# Editing a nanobody against an HMG box protein

The target was an HMG box domain-containing protein from Chromadorea, a class of nematodes, and the sequence used may be just one domain of it. The site was a helical surface with adjoining loops.

Target sequence: MSKESKSKIVSKTITKRTTNKKKKDPNAPKKALSAYFLWLNDNRSSIKQPGMGVAEVAKAAGTIWRGMGAEDKAKWEKMAEDDKKRYATELENYKKSKGEEEDNGDDN

Starting nanobody: QVQLQESGGGLVQPGGSLRLSCAASGTTVSSTIMGWYRQAPGKERELVASILLKGNTIYAESVEGRFTISRDNVKNTLYLQMNSLKPEDTAMYYCRDILGGSWGQGTQVTVSS

Predicted complex (target, then binder):
């Protein structure tokens, strides 16, 4: 497989700052969470024990989650779908309040 | 070396009760996260219940209110009290040291009318 590098013949180019990310907007909606993270948020305090670091909690949580049956996961997957809808709605409203037109093809 | 030995399975009528035991050695049941899993024919092994170091418990929805996980730190033994048994509870039941990764050999529970 050929790789990776591209060479570009560069004539004179004015360098521009192209980022507008100066700080986190506290009014921006929180991104949608996965089924696993929705479950983890609800169960983290019951899994964490004194002396466990972040990696140990994550390993225990993942092991428990992987063992859960499809029926038990399905309710969290439904909540994740609802959270995607919540995020989509909040993102649309956020864009309108910032003066941006919606362009995502949402039929709502 | 961690060894887990389950017992207490058997044949029981619907609505009946069984108590499963898991005698542990090479680990202390209160020093890890312990759990019961089950595997029905043709299905993947799934978590039934877990007990954390401080005694907090997690149950599969299908068994909540009917099954109770517990441990006896003196006997170093994990238990699963199974009440109001249903045919869909028929499975091989396994004890697990979740943090350590060790499994027992399993005990068969059969609920039949």
């Amino acid at each position: 497989m050929s790789k990776e590098s591209k060479s570009k013949i560069v004539s004179k180019t004015i360098t521009k700052r192209t980022t507008n990310k100066k700080k986190k907007d506290p009014n921006a909606p929180k991104k949608a969470l996965s089924a696993y993270f929705l479950w983890l948020n609800d169960n983290r305090s019951s899994i964490k024990q004194p002396g466990m670091g972040v990696a140990e909690v994550a390993k225990a949580a993942g092991t428990i989650w992987r063992g859960m049956g499809a029926e038990d996961k399905a309710k969290w997957e439904k909540m994740a779908e609802d959270d995607k809808k919540r995020y989509a709605t909040e993102l649309e409203n956020y864009k309108k309040s910032k003066g941006e037109e919606e362009d995502n093809g949402d039929d709502n | 070396q961690v060894q887990l030995q389950e017992s207490g399975g058997g044949l029981v009528q619907p609505g009946g009760s069984l108590r499963l035991s898991c005698a542990a050695s090479g680990t202390t049941v209160s020093s890890t996260i312990m759990g019961w899993y089950r595997q029905a024919p043709g299905k993947e092994r799934e978590l039934v219940a877990s007990i954390l170091l401080k005694g907090n418990t997690i149950y599969a929805e299908s068994v909540e209110g009917r099954f109770t996980i517990s441990r006896d730190n003196v006997k170093n033994t994990l238990y699963l009290q199974m009440n109001s048994l249903k045919p869909e509870d028929t499975a091989m039941y396994y004890c697990r040291d979740i943090l350590g990764g060790s499994w027992g050999q399993g005990t068969q529970v059969t609920v039949s009318s």

Residues are numbered sequentially along each chain, not by an antibody scheme. At the start, the nanobody's second binding loop, CDR2, lay against the target's Ser46, Ile47, Gln49 and Pro50, where a helix runs into a loop. CDR3 met target Thr63, and framework residue Leu47 formed a backbone hydrogen bond with target Gly67.

All structures and effects described here came from comparing computer predictions, and none was measured. Each variant was made from, and judged against, the best design so far, called the incumbent.

## 1. Positions 52, 96, 98 and 99

The first variant changed leucine 52 to isoleucine, arginine 96 to glutamine, isoleucine 98 to valine and leucine 99 to tyrosine. In CDR2, Leu52 had rested on target Ser46 and Ile47. In CDR3, Ile98 had pressed against target Thr63, which Arg96 grazed, while Leu99 brushed target Lys59 and Ala60.

The combination was computed to be unfavorable and was dropped. The nanobody could no longer be placed reliably, and no single edit could be blamed.

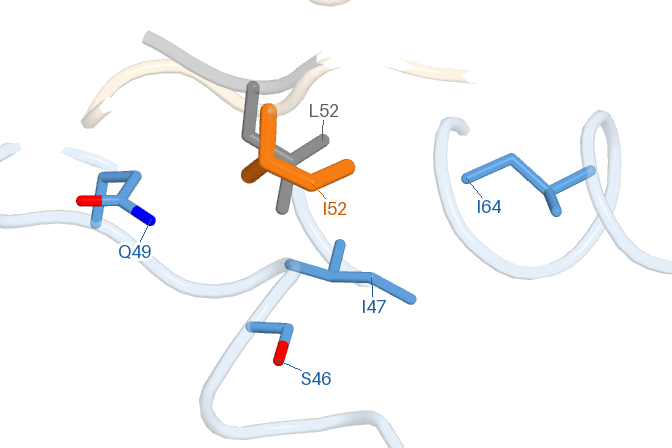
Leucine 52 to isoleucine, with the old side chain gray, the new one orange, and target Ser46, Ile47, Gln49 and Ile64 blue. Each close-up shows one of several predicted models, with close polar atoms joined by dashes; the text counts only contacts that most of the models share.

## 2. Position 33

In CDR1, the edit was isoleucine 33 to alanine. The isoleucine had lightly touched target Ile47 and Ala60.

This was predicted to impair binding, so isoleucine stayed. No dependable binding geometry emerged, and alanine's lone methyl group may have left too much space beside those nonpolar residues.

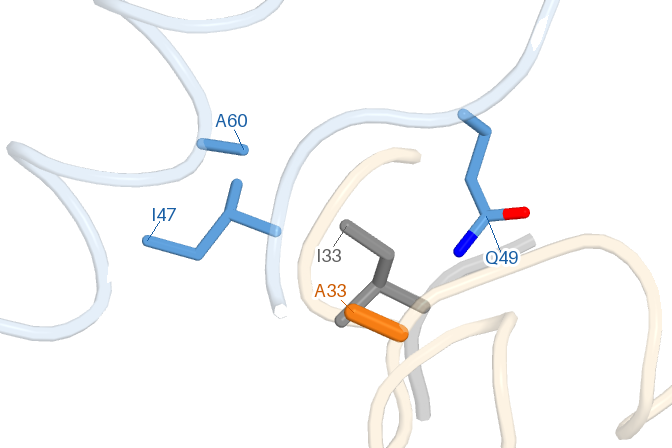
Isoleucine 33 to alanine, near target Ile47, Gln49 and Ala60.

## 3. Positions 53 and 101

This variant paired leucine 53 to tyrosine in CDR2 with glycine 101 to glutamate in CDR3. Leu53 had leaned on target Gln49, and Gly101 had no consistent partner.

The modelled interaction got stronger, and the variant became the incumbent. Tyr53 covered target Gln49 and Pro50 and made a backbone-to-backbone hydrogen bond with Ser46. Glu101 lay against target Lys59 in a salt bridge. Elsewhere, binder Ser31 gained a backbone hydrogen bond to target Gln49, and binder Asn56 settled against target Ser46. Aromatic rings sit well on proline and opposite charges attract, so either edit could have contributed.

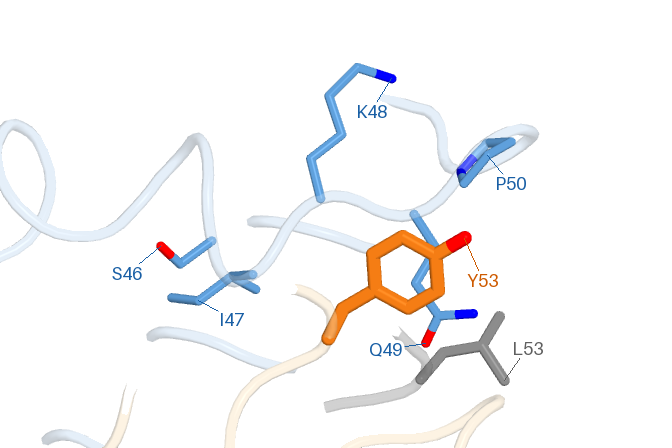
Leucine 53 to tyrosine, beside target Ser46 through Pro50.

## 4. Position 33

Next came isoleucine 33 to valine. In the incumbent, this isoleucine sat snugly against target Ile47.

The edit was predicted to destabilize the complex and was discarded. Val33 only skimmed target Ile64, suggesting that, one carbon smaller, it could not maintain the packing on Ile47.

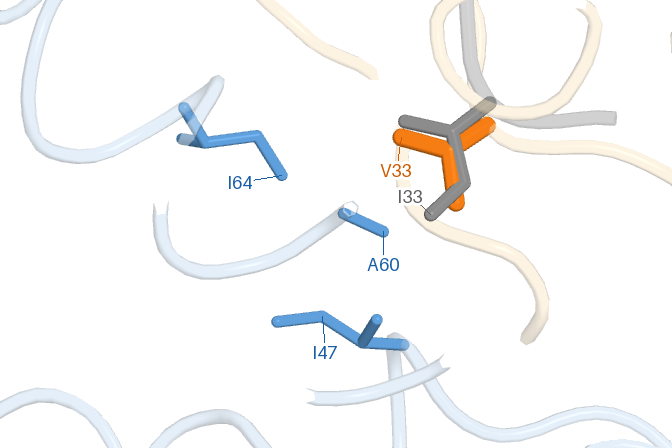
Isoleucine 33 to valine, with target Ile47, Ala60 and Ile64.

## 5. Position 100

In CDR3, glycine 100 to threonine altered a residue with no lasting target contact.

The change was computed to be favorable and was carried forward. Thr100 had no regular partner either, so contacts did not explain the gain. Replacing a flexible glycine may have steadied the loop.

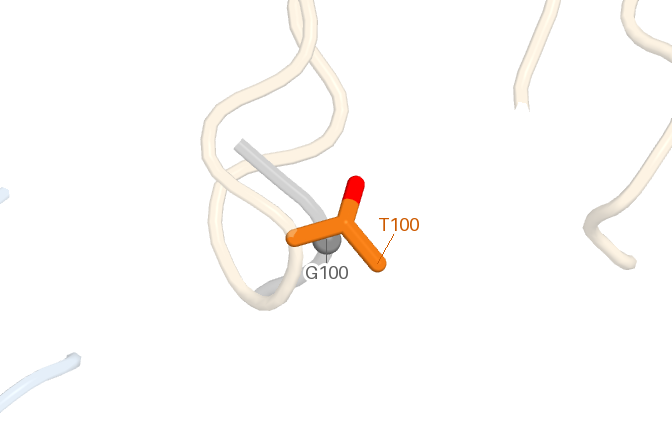
Glycine 100 to threonine, with no target residue close enough to draw.

## 6. Position 101

Glutamate 101 to glycine restored the starting residue. By now, the glutamate was hydrogen-bonded to target Thr63.

The modelled interaction got weaker, and Glu101 remained. Glycine lost touch with the target, although binder Glu61 picked up a salt bridge with target Lys75. This isolated reversal suggested that the glutamate's polar reach to the helix was useful in itself.

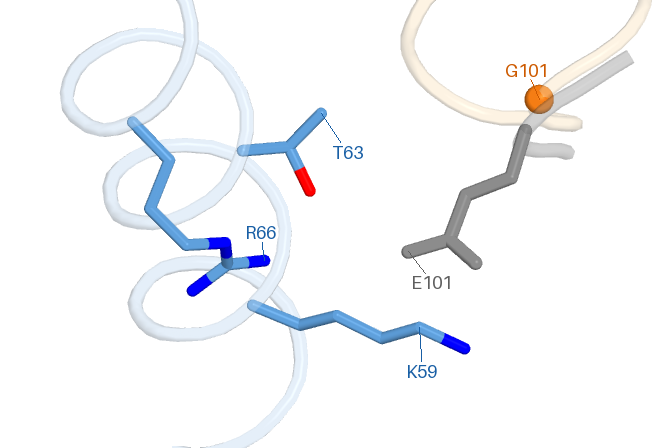
Glutamate 101 to glycine, with target Lys59, Thr63 and Arg66.

## 7. Position 98

Isoleucine 98 to valine shortened a CDR3 side chain that lay against target Thr63 and Ile64.

Predicted binding was essentially unchanged, and the incumbent stood. Valine reached both residues too, so the extra carbon appeared dispensable.

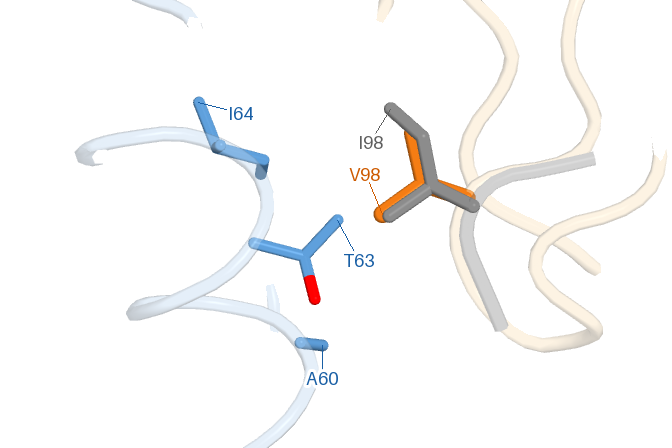
Isoleucine 98 to valine, facing target Ala60, Thr63 and Ile64.

## 8. Position 53

Tyrosine 53 to phenylalanine removed the hydroxyl from the ring resting on target Gln49 and Pro50.

The computed effect was about neutral, and tyrosine was retained. Phe53 kept the packing with Gln49 but not Pro50. Meanwhile, binder Glu101 settled against target Lys59, and binder Glu46 approached the like-charged target Glu71. The hydroxyl seemed to matter little overall.

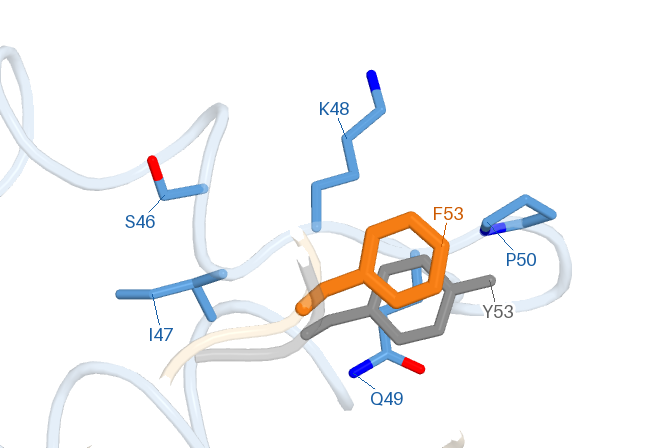
Tyrosine 53 to phenylalanine, alongside target Ser46 through Pro50.

## 9. Position 32

In CDR1, threonine 32 to histidine replaced a residue that just grazed target Gln49.

The modelled interaction stayed about as strong, so the incumbent was unchanged. Histidine made the same glancing contact, its ring apparently finding nothing more to engage.

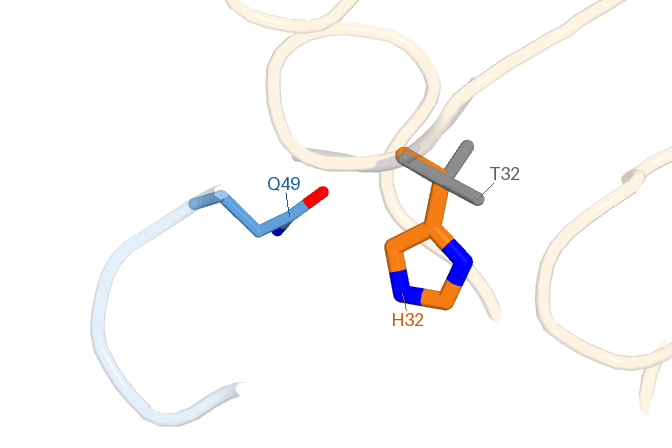
Threonine 32 to histidine, near target Gln49.

## 10. Position 98

Isoleucine 98 to threonine put a polar group where the binder met target Thr63 and Ile64.

This edit was predicted to impair binding and was not kept. Thr98 held on to Thr63 but lost Ile64. Since the similarly sized valine had been tolerated, the likely problem was a hydroxyl facing a hydrophobic surface.

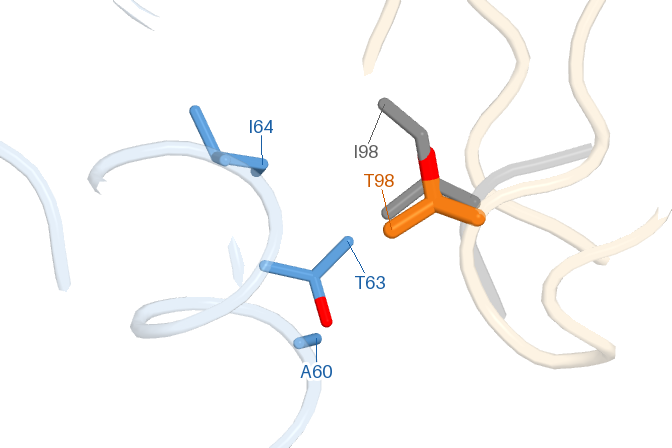
Isoleucine 98 to threonine, facing target Ala60, Thr63 and Ile64.

## 11. Position 31

Serine 31 to asparagine changed a CDR1 residue that made a backbone hydrogen bond to target Gln49.

Asparagine was predicted to improve binding and joined the incumbent. It made the same bond, leaving the gain unexplained by contacts.

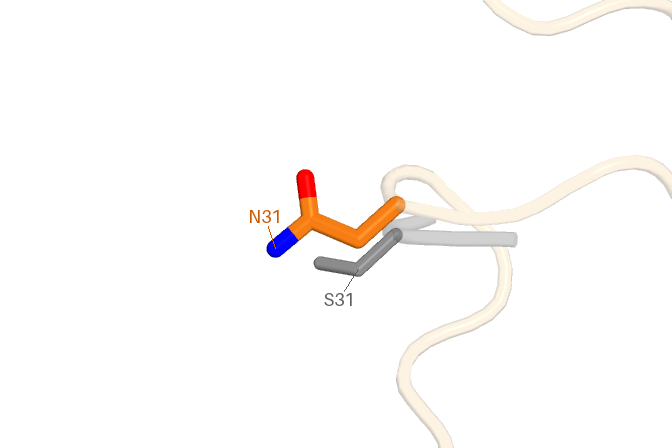
Serine 31 to asparagine, with no target residue close enough to draw.

## 12. Positions 31, 53, 100 and 101

This variant combined asparagine 31 to serine, tyrosine 53 to phenylalanine, threonine 100 to glycine and glutamate 101 to glycine. Asn31 had hydrogen-bonded to target Gln49, and Glu101 to target Thr63. Tyr53 had engaged target Ser46, Gln49 and Pro50, while Thr100 had no stable contact.

Together, the edits were computed to be unfavorable and were set aside. Ser31 and both glycines made no persistent contact, and Phe53 shifted onto target Ile47, Gln49 and Met52, without the backbone bond to Ser46. Undoing three earlier gains was a plausible cause, though their shares could not be separated.

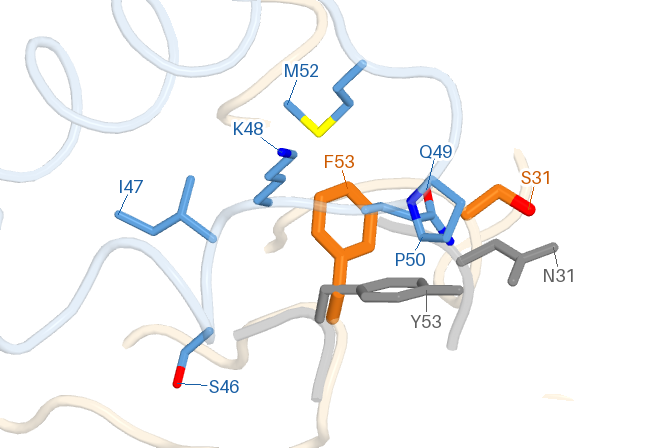
Tyrosine 53 to phenylalanine and asparagine 31 to serine, with target Ser46 through Pro50 and Met52.

## 13. Positions 53, 58, 96 and 101

The edits were tyrosine 53 to glutamine, isoleucine 58 to leucine, arginine 96 to tryptophan and glutamate 101 to lysine. Tyr53 had met target Ser46, Gln49 and Pro50, and Ile58, also in CDR2, had brushed target Trp39, Asn43 and Ile64. Arg96 had skimmed target Thr63, to which Glu101 was hydrogen-bonded.

The modelled interaction got much weaker, and the incumbent stayed. With no reliable placement, there were no new contacts to inspect. Possible causes included losing the aromatic ring and bringing a positive charge near target Lys59 and Arg66.

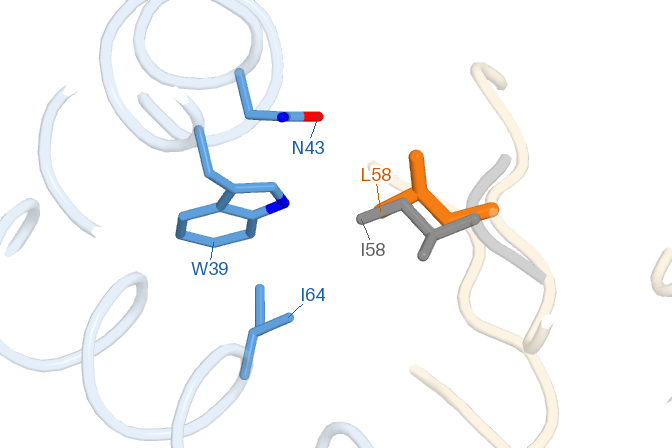
Isoleucine 58 to leucine, with the variant laid onto the earlier design's pose beside target Trp39, Asn43 and Ile64.

## 14. Positions 31, 34, 99 and 101

Asparagine 31 to lysine came with methionine 34 to tryptophan, leucine 99 to isoleucine and glutamate 101 to alanine. Asn31 and Glu101 had hydrogen-bonded to target Gln49 and Thr63, respectively. Leu99 had lightly touched target Gln49, Met52 and Ala60, and Met34 in CDR1 had no regular partner.

The set was predicted to destabilize the complex and was rejected. Lys31 preserved the backbone bond, Ile99 pressed against target Met52, and binder Ile98 gained target Ala60. Neither Trp34 nor Ala101 engaged the target. Losing the glutamate, unfavorable in variant 6, may have outweighed the added packing.

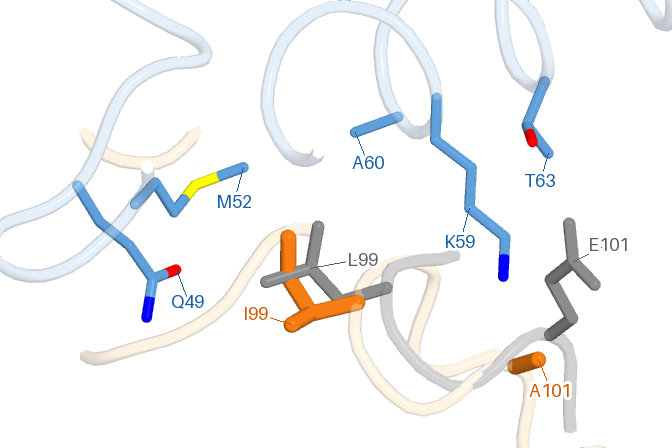
Leucine 99 to isoleucine and glutamate 101 to alanine, with target Gln49, Met52, Lys59, Ala60 and Thr63.

## 15. Positions 32, 33, 34 and 99

This variant changed threonine 32 to leucine, isoleucine 33 to valine, methionine 34 to tryptophan and leucine 99 to isoleucine. Thr32 had grazed target Gln49, Ile33 had rested on target Ile47, and Met34 had lacked a steady contact. Leu99 had brushed target Gln49, Met52 and Ala60.

The combination was predicted to stabilize the complex, and all four edits were adopted. Leu32 made a backbone hydrogen bond to target Gln49, and Ile99 fitted against target Gln49 and Met52. Val33 touched the target only lightly, and Trp34 stayed uninvolved.

Nearby, binder Tyr53 gained target Lys48, and binder Ile98 gained target Ala60. Binder Lys54 traded a hydrogen bond to the backbone of target Ser45 for a backbone pairing with Ser46. Val33 alone had been unfavorable, so the accompanying edits probably offset its cost or reshaped its surroundings.

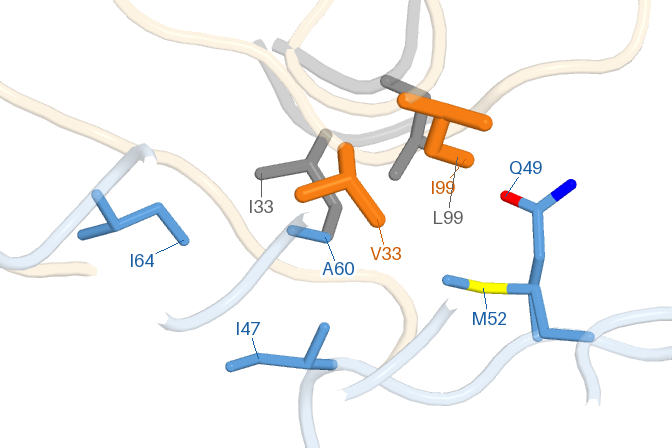
Isoleucine 33 to valine and leucine 99 to isoleucine, with target Ile47, Gln49, Met52, Ala60 and Ile64.

## 16. Positions 31, 32, 53 and 101

Here the edits were asparagine 31 to serine, leucine 32 to threonine, tyrosine 53 to leucine and glutamate 101 to glycine. Asn31 had skimmed target Gln49, to which Leu32 was hydrogen-bonded. Tyr53 had engaged target Ser46 and Lys48 through Pro50. Glu101 had formed salt bridges with target Lys59 and Arg66 and a hydrogen bond with Thr63.

These reversions were computed to be strongly unfavorable and were discarded. No trustworthy arrangement of the complex emerged, perhaps because contacts with the target's loop and helix were disrupted together.

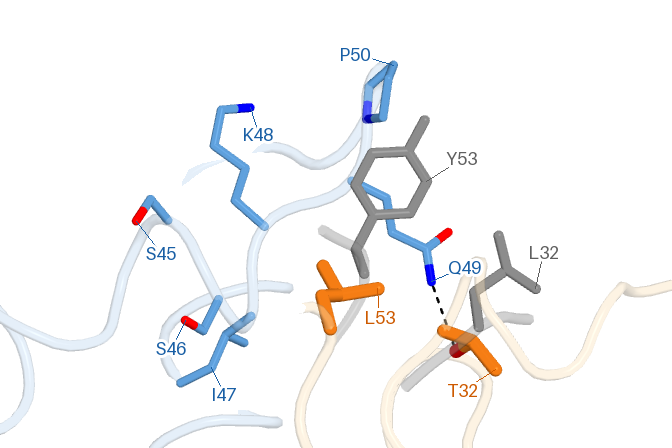
Tyrosine 53 to leucine and leucine 32 to threonine, with target Ser45 through Pro50.

## What this target wants from a binder

The best design was variant 15, which also carried the edits from variants 3, 5 and 11. Its interface was modelled with confidence, and its predicted binding was far better than that of the starting nanobody.

Final nanobody: QVQLQESGGGLVQPGGSLRLSCAASGTTVSNLVWGWYRQAPGKERELVASILYKGNTIYAESVEGRFTISRDNVKNTLYLQMNSLKPEDTAMYYCRDIITESWGQGTQVTVSS

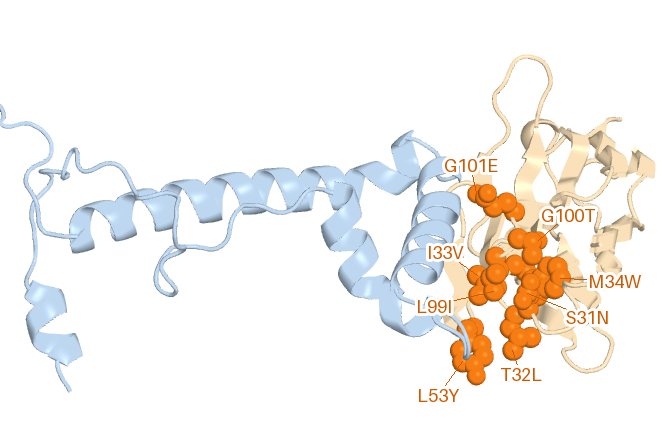
The whole final complex, with the target pale blue, the binder pale orange and side chains that differ from the start as orange spheres.

The predictions favored a binder that held both the target's Ser46 to Met52 stretch and its Lys59 to Arg66 helix. On the first, they favored an aromatic ring at binder position 53, with tyrosine and phenylalanine about equal. Binder Leu52, Lys54 and Asn56 gathered around target Ser46, while Leu32 and Ile99 engaged target Gln49, although none of these five was tested alone.

On the helix, the predictions favored a branched hydrophobic residue, isoleucine or valine, at binder position 98, and glutamate at 101 facing target Lys59, Thr63 and Arg66. They also preferred asparagine over serine at binder position 31 and threonine over glycine at 100, for reasons the contacts did not reveal.

The binder edits they argued against were threonine at 98, removing the glutamate at 101, and shrinking Ile33 without accompanying changes.